# Fitting an antibody to a DUF6504 protein

The target is a DUF6504 domain-containing protein from Chloroflexota.

Target sequence: MSEVRVHCAGGAEYPQQPRVFEWLGARYSVAQVLHEWRLPDGIGYRVSTADGAQYELVYRPAREVWEVHALVD

The site comprises its amino terminus, a turn between two strands, and a strand near its other end. The binder is an antibody Fv.

Starting design: VH: EVQLVQSGAEVKKPGSSVKVSCKASGGSFSNSVISWVRQAPGQGLEWMGVIDILQDFINYAQKFQGRVTITADESTSTAYMELSSLRSEDTAVYYCARRSFLEGFRTSWGQGTLVTVSS VL: NFMLTQPHSVSESPGKTVTISCTRSSGNIGDAYVQWYQQRPGSAPTTVIYEDNKRPSGVPDRFSGSIDSSSNSASLTISGLKTEDEADYYCQSVDSVRNVGVFGGGTKLTVL

The predicted pose of the binder on its target:
């Protein structure tokens, strides 16, 4: 389990298309998924929120956790 | 059950720095979010900053930006808050507070560290 | 930045019910979870409500939390008041734009 909780479309065993993520006690609605990529040990999403901020969300299936990284421009 | 034990009270001169430690026991330190909060005498709680250890994320309230540094040492399960350029108005009890995924996002609080800044 | 406004003090008799409000000045109260902390004199705070309306283990069910979107506020309700409930109470939320915590100014509860 992790401090980040991600709610995806479809509700499948495999996460797809993040819709909402919760981090540091705040809720973030995903406005767009800008990019999706595979990693040897996970899957990454670059997303934007309504205020234009961007985040990278990475799912690690082996540990069943999400990681988040706020992107600074 | 996670317990947070902070370093002891300190008396400091204006212009100096203080570094308060917060040692966690009884949980996964690497999954912790540690916040630092202070309370001046007779005043309310004031949020200073946060470290999310797993995400390697640190952030500060704008009021303290440039004067506060928050760090963590995973090998000792200890978080630190350093406040520089101390003034008399920095006299307060300093708290660390921890959130853990295993505890349903509730906060565990340290006992507080009194820092007195006197001329 | 937004502010969280609480009444400075509230009082009520033992056995009665009190509600402490926490009003967010801008943006939406629902954008972040609200926590409630109890602080007795000379003690560190303790958590009585997390994630709007959840109680940590050991907190009696007479403590409850709620959100009211129409007034842009959170509330802590304490029913069956006991003299031991006399304390300062703080709400806390998060500014998601700046990724910083925000505390209310605190409410002194007196049980008379």
């Amino acid at each position: 389990m992790s401090e980040v909780r991600v709610h995806c479309a479809g509700g499948a065993e495999y996460p797809q298309q993040p819709r909402v993520f919760e981090w540091l006690g705040a809720r973030y609605s995903v406005a767009q998924v800008l990019h999706e990529w595979r990693l040897p040990d996970g899957i990454g999403y670059r997303v934007s929120t309504a205020d234009g901020a961007q985040y990278e969300l990475v799912y690690r299936p082996a540990r069943e956790v999400w990681e988040v990284h706020a992107l600074v421009d | 059950e996670v317990q947070l034990v902070q370093s002891g009270a300190e008396v400091k001169k204006p212009g100096s720095s203080v570094k308060v430690s917060c040692k966690a026991s009884g949980g996964s330190f690497s999954n912790s979010v540690i916040s630092w909060v202070r309370q001046a005498p007779g005043q309310g709680l004031e949020w200073m900053g946060v470290i999310d250890i797993l995400q390697d994320f640190i952030n500060y309230a704008q009021k303290f930006q440039g004067r506060v540094t928050i760090t963590a040492d995973e090998s000792t399960s200890t978080a630190y808050m350093e406040l520089s350029s101390l003034r008399s108005e920095d006299t307060a009890v300093y708290y660390c507070a921890r959130r853990s995924f295993l505890e349903g996002f509730r906060t565990s609080w340290g006992q507080g560290t009194l820092v007195t800044v006197s001329s | 930045n937004f502010m969280l406004t609480q009444p400075h003090s509230v009082s009520e008799s033992p056995g009665k019910t009190v509600t402490i409000s926490c009003t967010r000045s801008s943006g939406n109260i629902g954008d972040a979870y609200v926590q409630w902390y109890q602080q007795r004199p000379g003690s560190a705070p303790t958590t009585v409500i997390y994630e709007d309306n959840k109680r940590p283990s050991g907190v009696p069910d007479r403590f409850s939390g709620s959100i009211d979107s129409s007034s842009n506020s959170a509330s802590l309700t304490i029913s069956g008041l006991k003299t031991e409930d006399e304390a300062d109470y703080y709400c806390q939320s998060v500014d998601s734009v700046r990724n910083v915590g925000v505390f209310g100014g605190g409410t002194k509860l007196t049980v008379l």

Structures and effects on binding are a model's presumably reasonable guesses, not measurements. Numbering is sequential along each chain. Each candidate is compared with the parent, the best design so far, and its substitutions are kept only if it ranks higher.

## Around heavy-chain CDR-H2

Candidate 1 makes heavy-chain L54F and Q55N. L54 grazes target S2 and R63; Q55 lies against target V4, E67 and V68 and hydrogen-bonds to the V68 backbone. Does predicted binding improve?

Result: Yes, it improves, and both substitutions enter the parent. Heavy-chain F54 rests on target S2 and E67, while N55 keeps the backbone bond. The ring may fill space better while a shorter amide suffices, but their contributions are not separated.

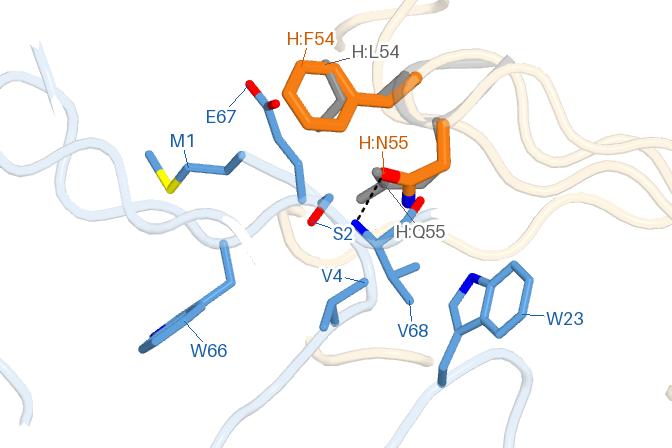
Heavy-chain L54F and Q55N, old side chains gray and new ones orange, with target S2, E67 and V68 in blue. Dashes in these pictures mark polar contacts in a single prediction; the text goes by what most predictions agree on, which may be fewer bonds.

Candidate 2 makes heavy-chain N31D and D52G. N31 brushes target M1, and D52 hydrogen-bonds to target W23. Is the variant better, worse or tied?

Result: Far worse in the prediction, with no reliable placement on the target. Glycine cannot supply the side-chain bond to the tryptophan, a plausible cause, though the added charge at heavy-chain 31 may contribute.

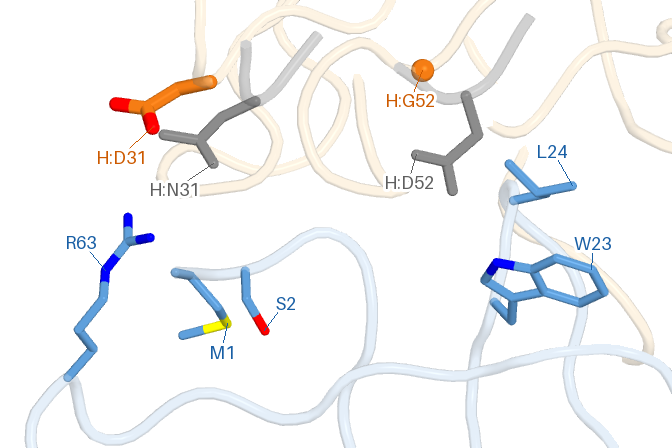
Heavy-chain N31D and D52G with target M1, W23 and L24.

Candidate 3 makes heavy-chain N31W and F57I. N31 has slight contact with target M1, while F57 covers target W23 and L24. Is predicted binding diminished?

Result: Yes, greatly, and the complex becomes uncertain. Isoleucine may cover this hydrophobic patch less well than a flat ring, or the new tryptophan may crowd its surroundings.

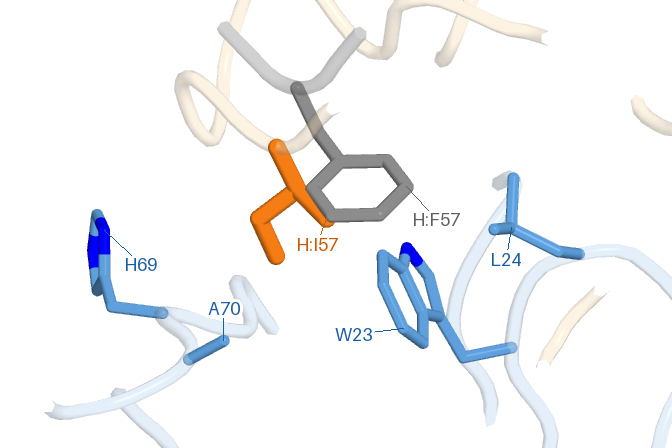
Heavy-chain F57I with target W23, L24, H69 and A70.

Candidate 4 makes heavy-chain F54I and N55Q. F54 contacts target S2 and E67, and N55 bonds to the target V68 backbone. Is predicted binding lower or higher?

Result: Lower. Heavy-chain I54 reaches only target S2, while Q55 keeps the bond and adds target V4 and E67. The broader glutamine contact apparently cannot make this pair equal phenylalanine with asparagine.

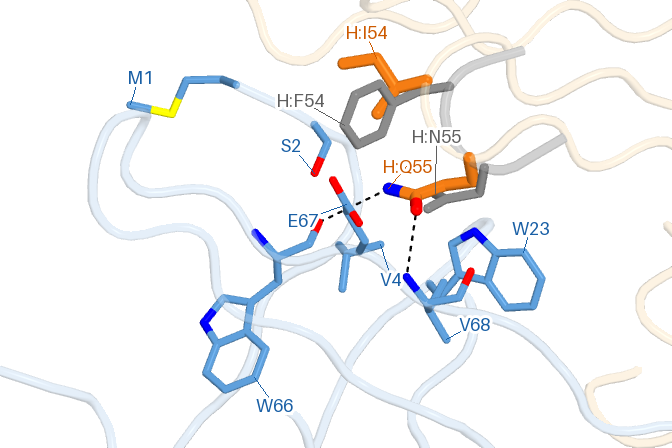
Heavy-chain F54I and N55Q with target S2, V4, E67 and V68.

## The target's arginines and their neighbors

Candidate 5 makes light-chain E51D and D52G. The old residues form salt bridges with target R5 and R27, respectively. Does predicted binding improve on the parent?

Result: No, it declines. Neither new residue holds a steady target contact, although heavy-chain F57 gains target A70. The lost bridges are the likely cost: aspartate has less reach, and glycine has no charge.

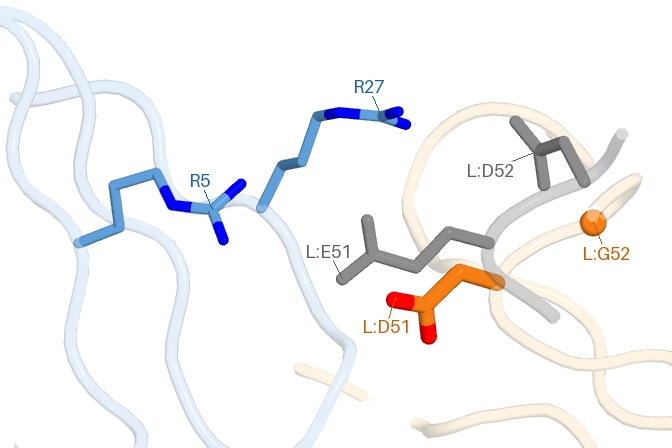
Light-chain E51D and D52G with target R5 and R27.

Candidate 6 makes light-chain Y33H and D52E. Y33 lies against target E22, G25 and R27, hydrogen-bonding to E22 and, backbone to backbone, G25. Light-chain D52 pairs with target R27. Which tag fits: better, worse or tie?

Result: A predicted tie, so the parent stays. Histidine keeps those hydrogen bonds and also bonds to target R27, while glutamate maintains the salt bridge. The useful chemistry seems preserved.

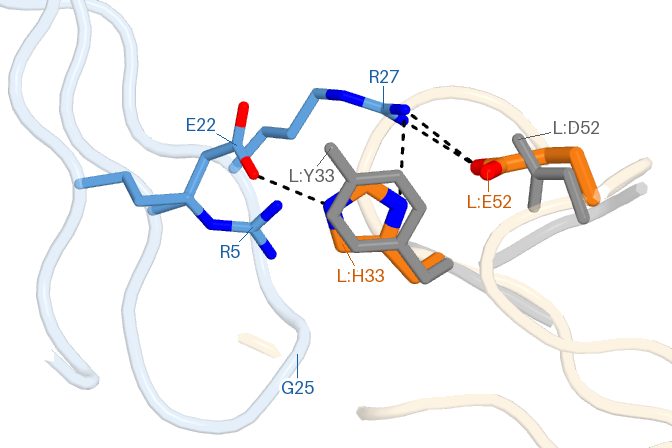
Light-chain Y33H and D52E with target E22, G25 and R27.

Candidate 7 combines heavy-chain D52I with light-chain Y33V. The aspartate bonds to target W23; the tyrosine spans target E22, G25 and R27. Is modelled binding diminished?

Result: Yes, severely, and no dependable arrangement emerges. Both new side chains are branched hydrocarbons unable to hydrogen-bond, so either could be responsible.

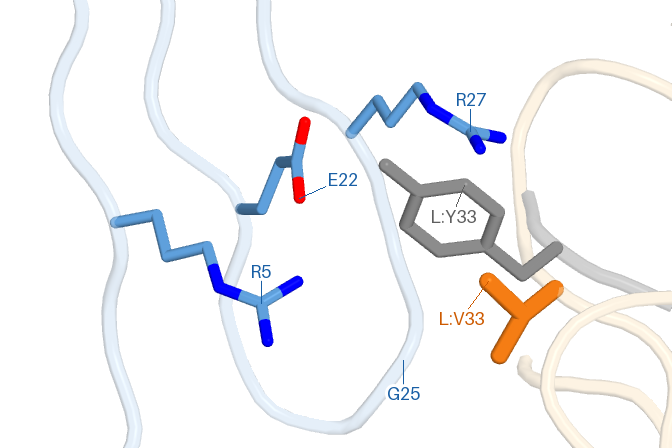
Light-chain Y33V with target E22, G25 and R27.

Candidate 8 makes heavy-chain V33A and F101L. V33 touches target E3 and L24, and F101 rests on target M1 and S2. Is expected binding lower or higher?

Result: Lower. Alanine loses target L24, which heavy-chain V50 now touches. Leucine lies along target S2 through R5 and makes a backbone hydrogen bond to E3. These gains leave the decline poorly explained, though smaller side chains may pack less snugly.

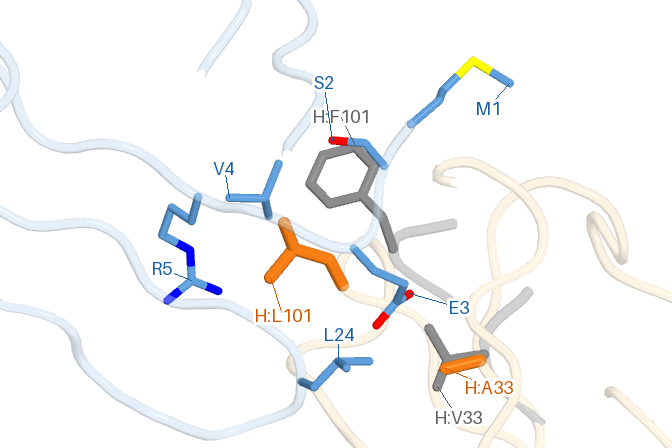
Heavy-chain V33A and F101L with target M1 through R5 and L24.

## The target's V68 strand and G25 turn

Candidate 9 combines heavy-chain N55L with light-chain V94S. The asparagine bonds to the target V68 backbone; the valine sits against target G25 and A26. Does predicted binding improve?

Result: No, it falls sharply, and the binder's position is unresolved. Leucine cannot replace the amide's hydrogen bond, and serine offers the turn less nonpolar surface. Both losses may matter.

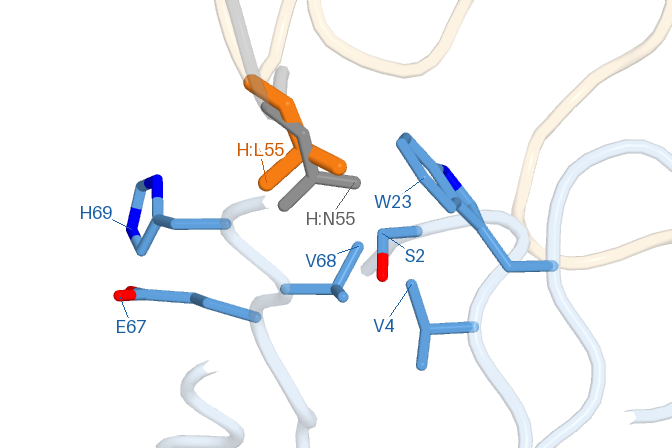
Heavy-chain N55L, overlaid on the parent's pose, with target E67, V68 and H69.

Candidate 10 combines heavy-chain N55V with light-chain G30E. The asparagine bonds to target V68, and the glycine's backbone bonds to target R27. Better, worse or tie?

Result: Far worse, as computed. Valine contacts target H69 instead of V68, and glutamate only skims target R27. Heavy-chain F101 loses target M1, while light-chain Y33 gains a bond to target R5. Losing the original hydrogen bonds probably outweighs that gain.

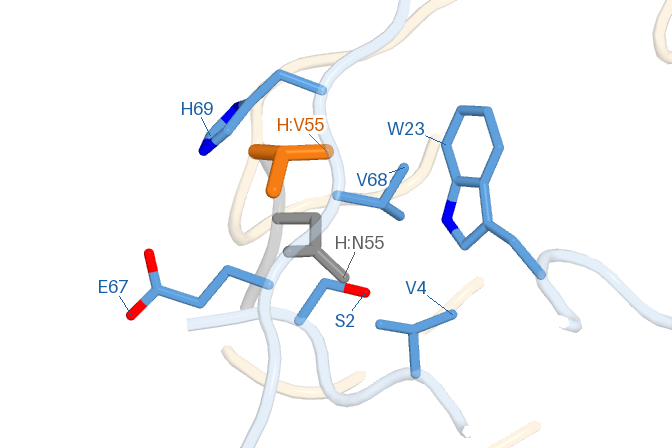
Heavy-chain N55V with target E67, V68 and H69.

Candidate 11 combines heavy-chain F105Y with light-chain S96F. The old phenylalanine lies against target E3 and R5, and the serine against target Y28. Is predicted binding diminished?

Result: Yes, greatly, with no trustworthy structure to show why. Both substitutions enlarge residues already touching the target, so crowding is possible.

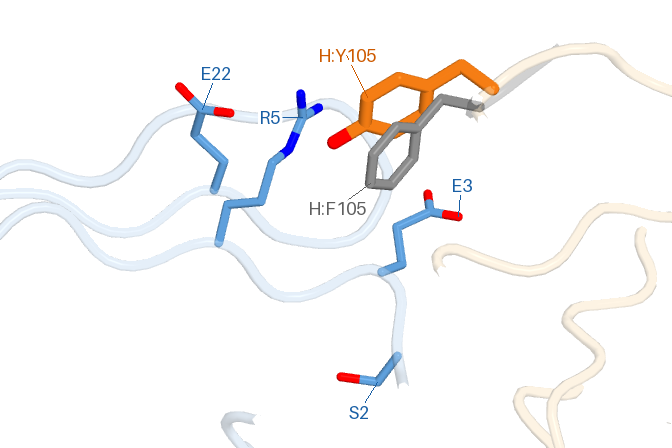
Heavy-chain F105Y, overlaid on the parent's pose, with target E3, R5 and E22.

Candidate 12 combines heavy-chain N55M with light-chain D31N. The old asparagine bonds to target V68, and the aspartate pairs backbone to backbone with target R27. Is modelled binding lower or higher?

Result: Lower. Light-chain N31 retains its backbone bond. Methionine touches target V4, E67 and V68 without hydrogen-bonding, suggesting that packing cannot replace the amide, although the lost light-chain charge could also count.

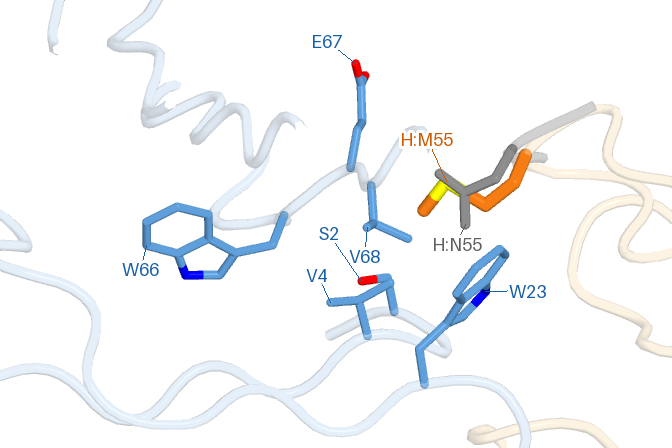
Heavy-chain N55M with target V4, E67 and V68.

Candidate 13 makes light-chain D31E and A32W. D31 shares a backbone bond with target R27, and A32 sits against target A26. Does predicted binding improve?

Result: No, it drops steeply, and the model cannot settle on a complex. Glutamate preserves the charge, so the likelier problem is bulky tryptophan pushing the paired backbones apart, though it is not tested alone.

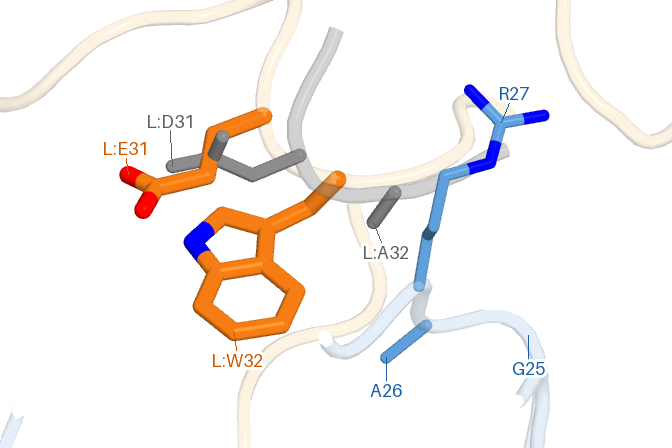
Light-chain D31E and A32W with target G25, A26 and R27.

## Around CDR-H3 and CDR-L3

Candidate 14 combines heavy-chain L102F with light-chain E51D. The leucine has no persistent target contact; the glutamate pairs with target R5. Is this better, worse or tied?

Result: Tied in the prediction, so neither is kept. Phenylalanine grazes target M1, and aspartate scarcely reaches target R5. Unless the ring compensates, this bridge seems dispensable, which points toward light-chain D52G as the larger cost in candidate 5.

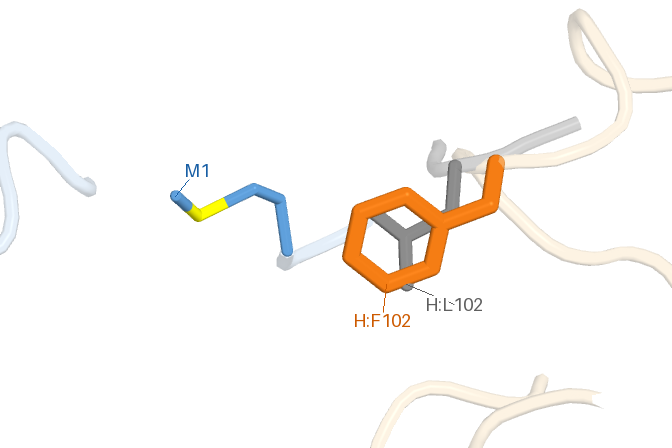
Heavy-chain L102F with target M1.

Candidate 15 combines heavy-chain L102G with light-chain N99K. The leucine lacks a steady target partner, and the asparagine hydrogen-bonds to target Y28. Is predicted binding diminished?

Result: No, it is greatly enhanced, and both substitutions enter the parent. Lysine lies against target W23 and Y55 and hydrogen-bonds to Y55, while light-chain S96 gains a backbone bond to target Y28. Glycine only brushes target M1. Lysine's long stem and polar tip plausibly suit these aromatic residues, but glycine may also help by relaxing its loop.

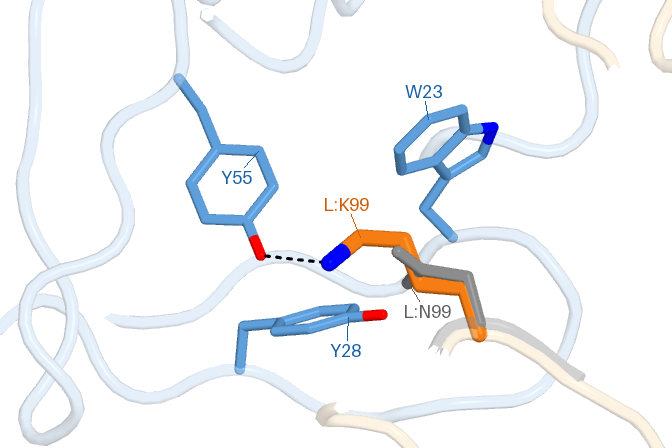
Light-chain N99K with target W23, Y28 and Y55.

Candidate 16 makes light-chain A32L and K99E. A32 touches target A26, while K99 contacts target W23 and bonds to Y55. Is expected binding lower or higher?

Result: Much lower, with no reliable binding geometry. Leucine may crowd the turn, and a shorter, negative side chain may suit the aromatic patch poorly.

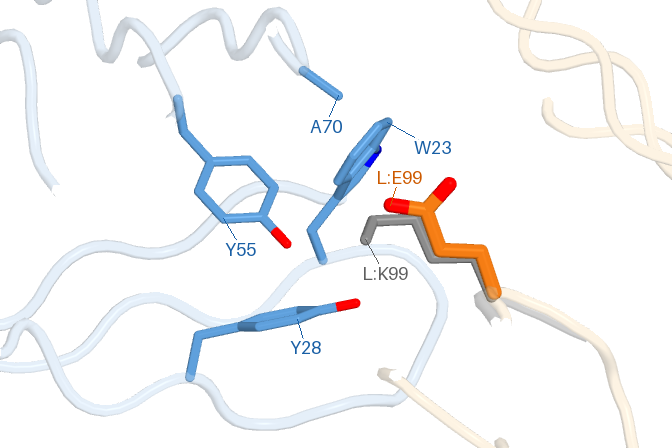
Light-chain K99E, overlaid on the parent's pose, with target W23, Y28 and Y55.

Candidate 17 makes light-chain V97K and K99L. V97 skims target D51, and K99 engages target W23 and Y55. Does predicted binding improve on the parent?

Result: No, it declines. The new lysine hardly reaches target D51 and forms no salt bridge. Leucine contacts target W23 and L24 but loses Y55, and light-chain A32 loses target A26. Nonpolar contact alone seems a poor replacement for lysine's packing and hydrogen bond.

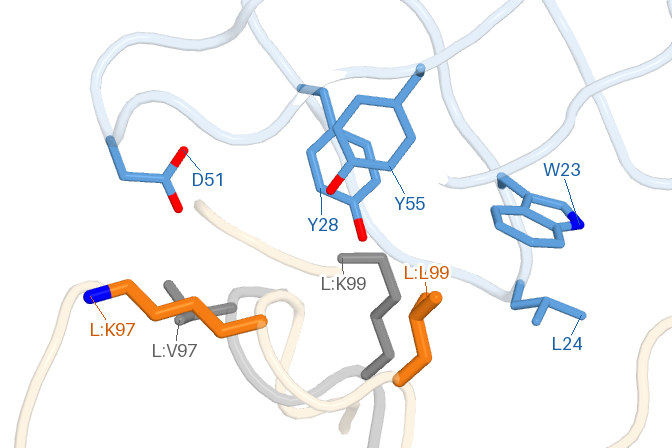
Light-chain V97K and K99L with target W23, L24, D51 and Y55.

Candidate 18 makes heavy-chain N55V and G102L. N55 bonds to the target V68 backbone, and G102 grazes target M1. Which tag fits: better, worse or tie?

Result: Far worse, as modelled. Valine again trades target V68 for H69. Leucine makes no lasting target contact, though heavy-chain F105 regains target E3 and R5. The resemblance to candidate 10 implicates the lost amide, but removing glycine may add to the cost.

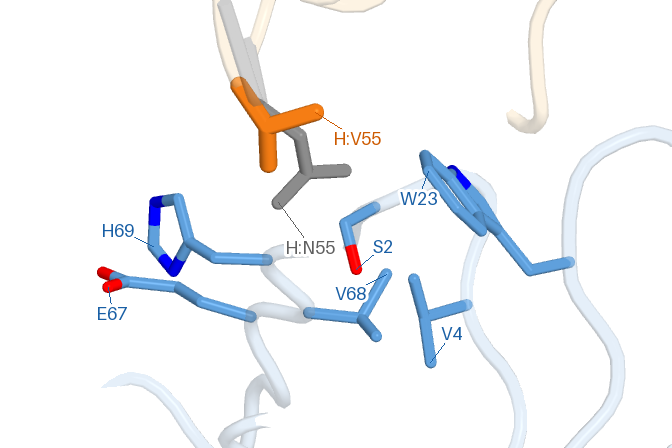
Heavy-chain N55V with target W23, V68 and H69.

## The whole interface

The best design is candidate 15, predicted to bind far better than the start. It carries heavy-chain L54F, Q55N and L102G, and light-chain N99K.

Final design: VH: EVQLVQSGAEVKKPGSSVKVSCKASGGSFSNSVISWVRQAPGQGLEWMGVIDIFNDFINYAQKFQGRVTITADESTSTAYMELSSLRSEDTAVYYCARRSFGEGFRTSWGQGTLVTVSS VL: NFMLTQPHSVSESPGKTVTISCTRSSGNIGDAYVQWYQQRPGSAPTTVIYEDNKRPSGVPDRFSGSIDSSSNSASLTISGLKTEDEADYYCQSVDSVRKVGVFGGGTKLTVL

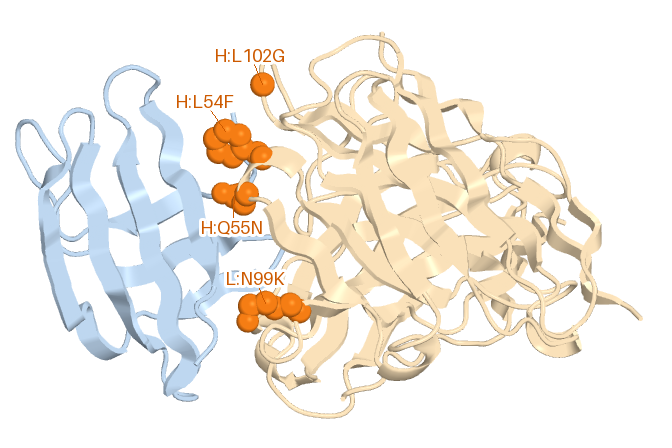
The final complex, with the target pale blue, the binder pale orange and side chains that differ from the start as orange spheres.

Because substitutions come in pairs, preferences at single positions remain inferences. On the heavy chain, the predictions favor phenylalanine at 54 against target S2 and E67, and a short amide at 55 for the target V68 backbone. They favor keeping heavy-chain D52 and F57 as polar and aromatic partners of target W23, and heavy-chain V33 and F101 as nonpolar cover near the target's amino terminus. Heavy-chain R99 pairs with target E3 but is never varied.

On the light chain, the predictions favor lysine at 99 for target W23 and Y55, accompanied by heavy-chain G102. Around the target's turn, they favor small residues at light-chain 30 and 32, a hydrogen-bonding ring at 33, and an acid at 52 facing target R27. They disfavor pairs that put a nonpolar side chain at heavy-chain 55, remove the aspartate at heavy-chain 52, replace light-chain K99 with glutamate or leucine, or add bulk at close contacts such as light-chain 32 and 96.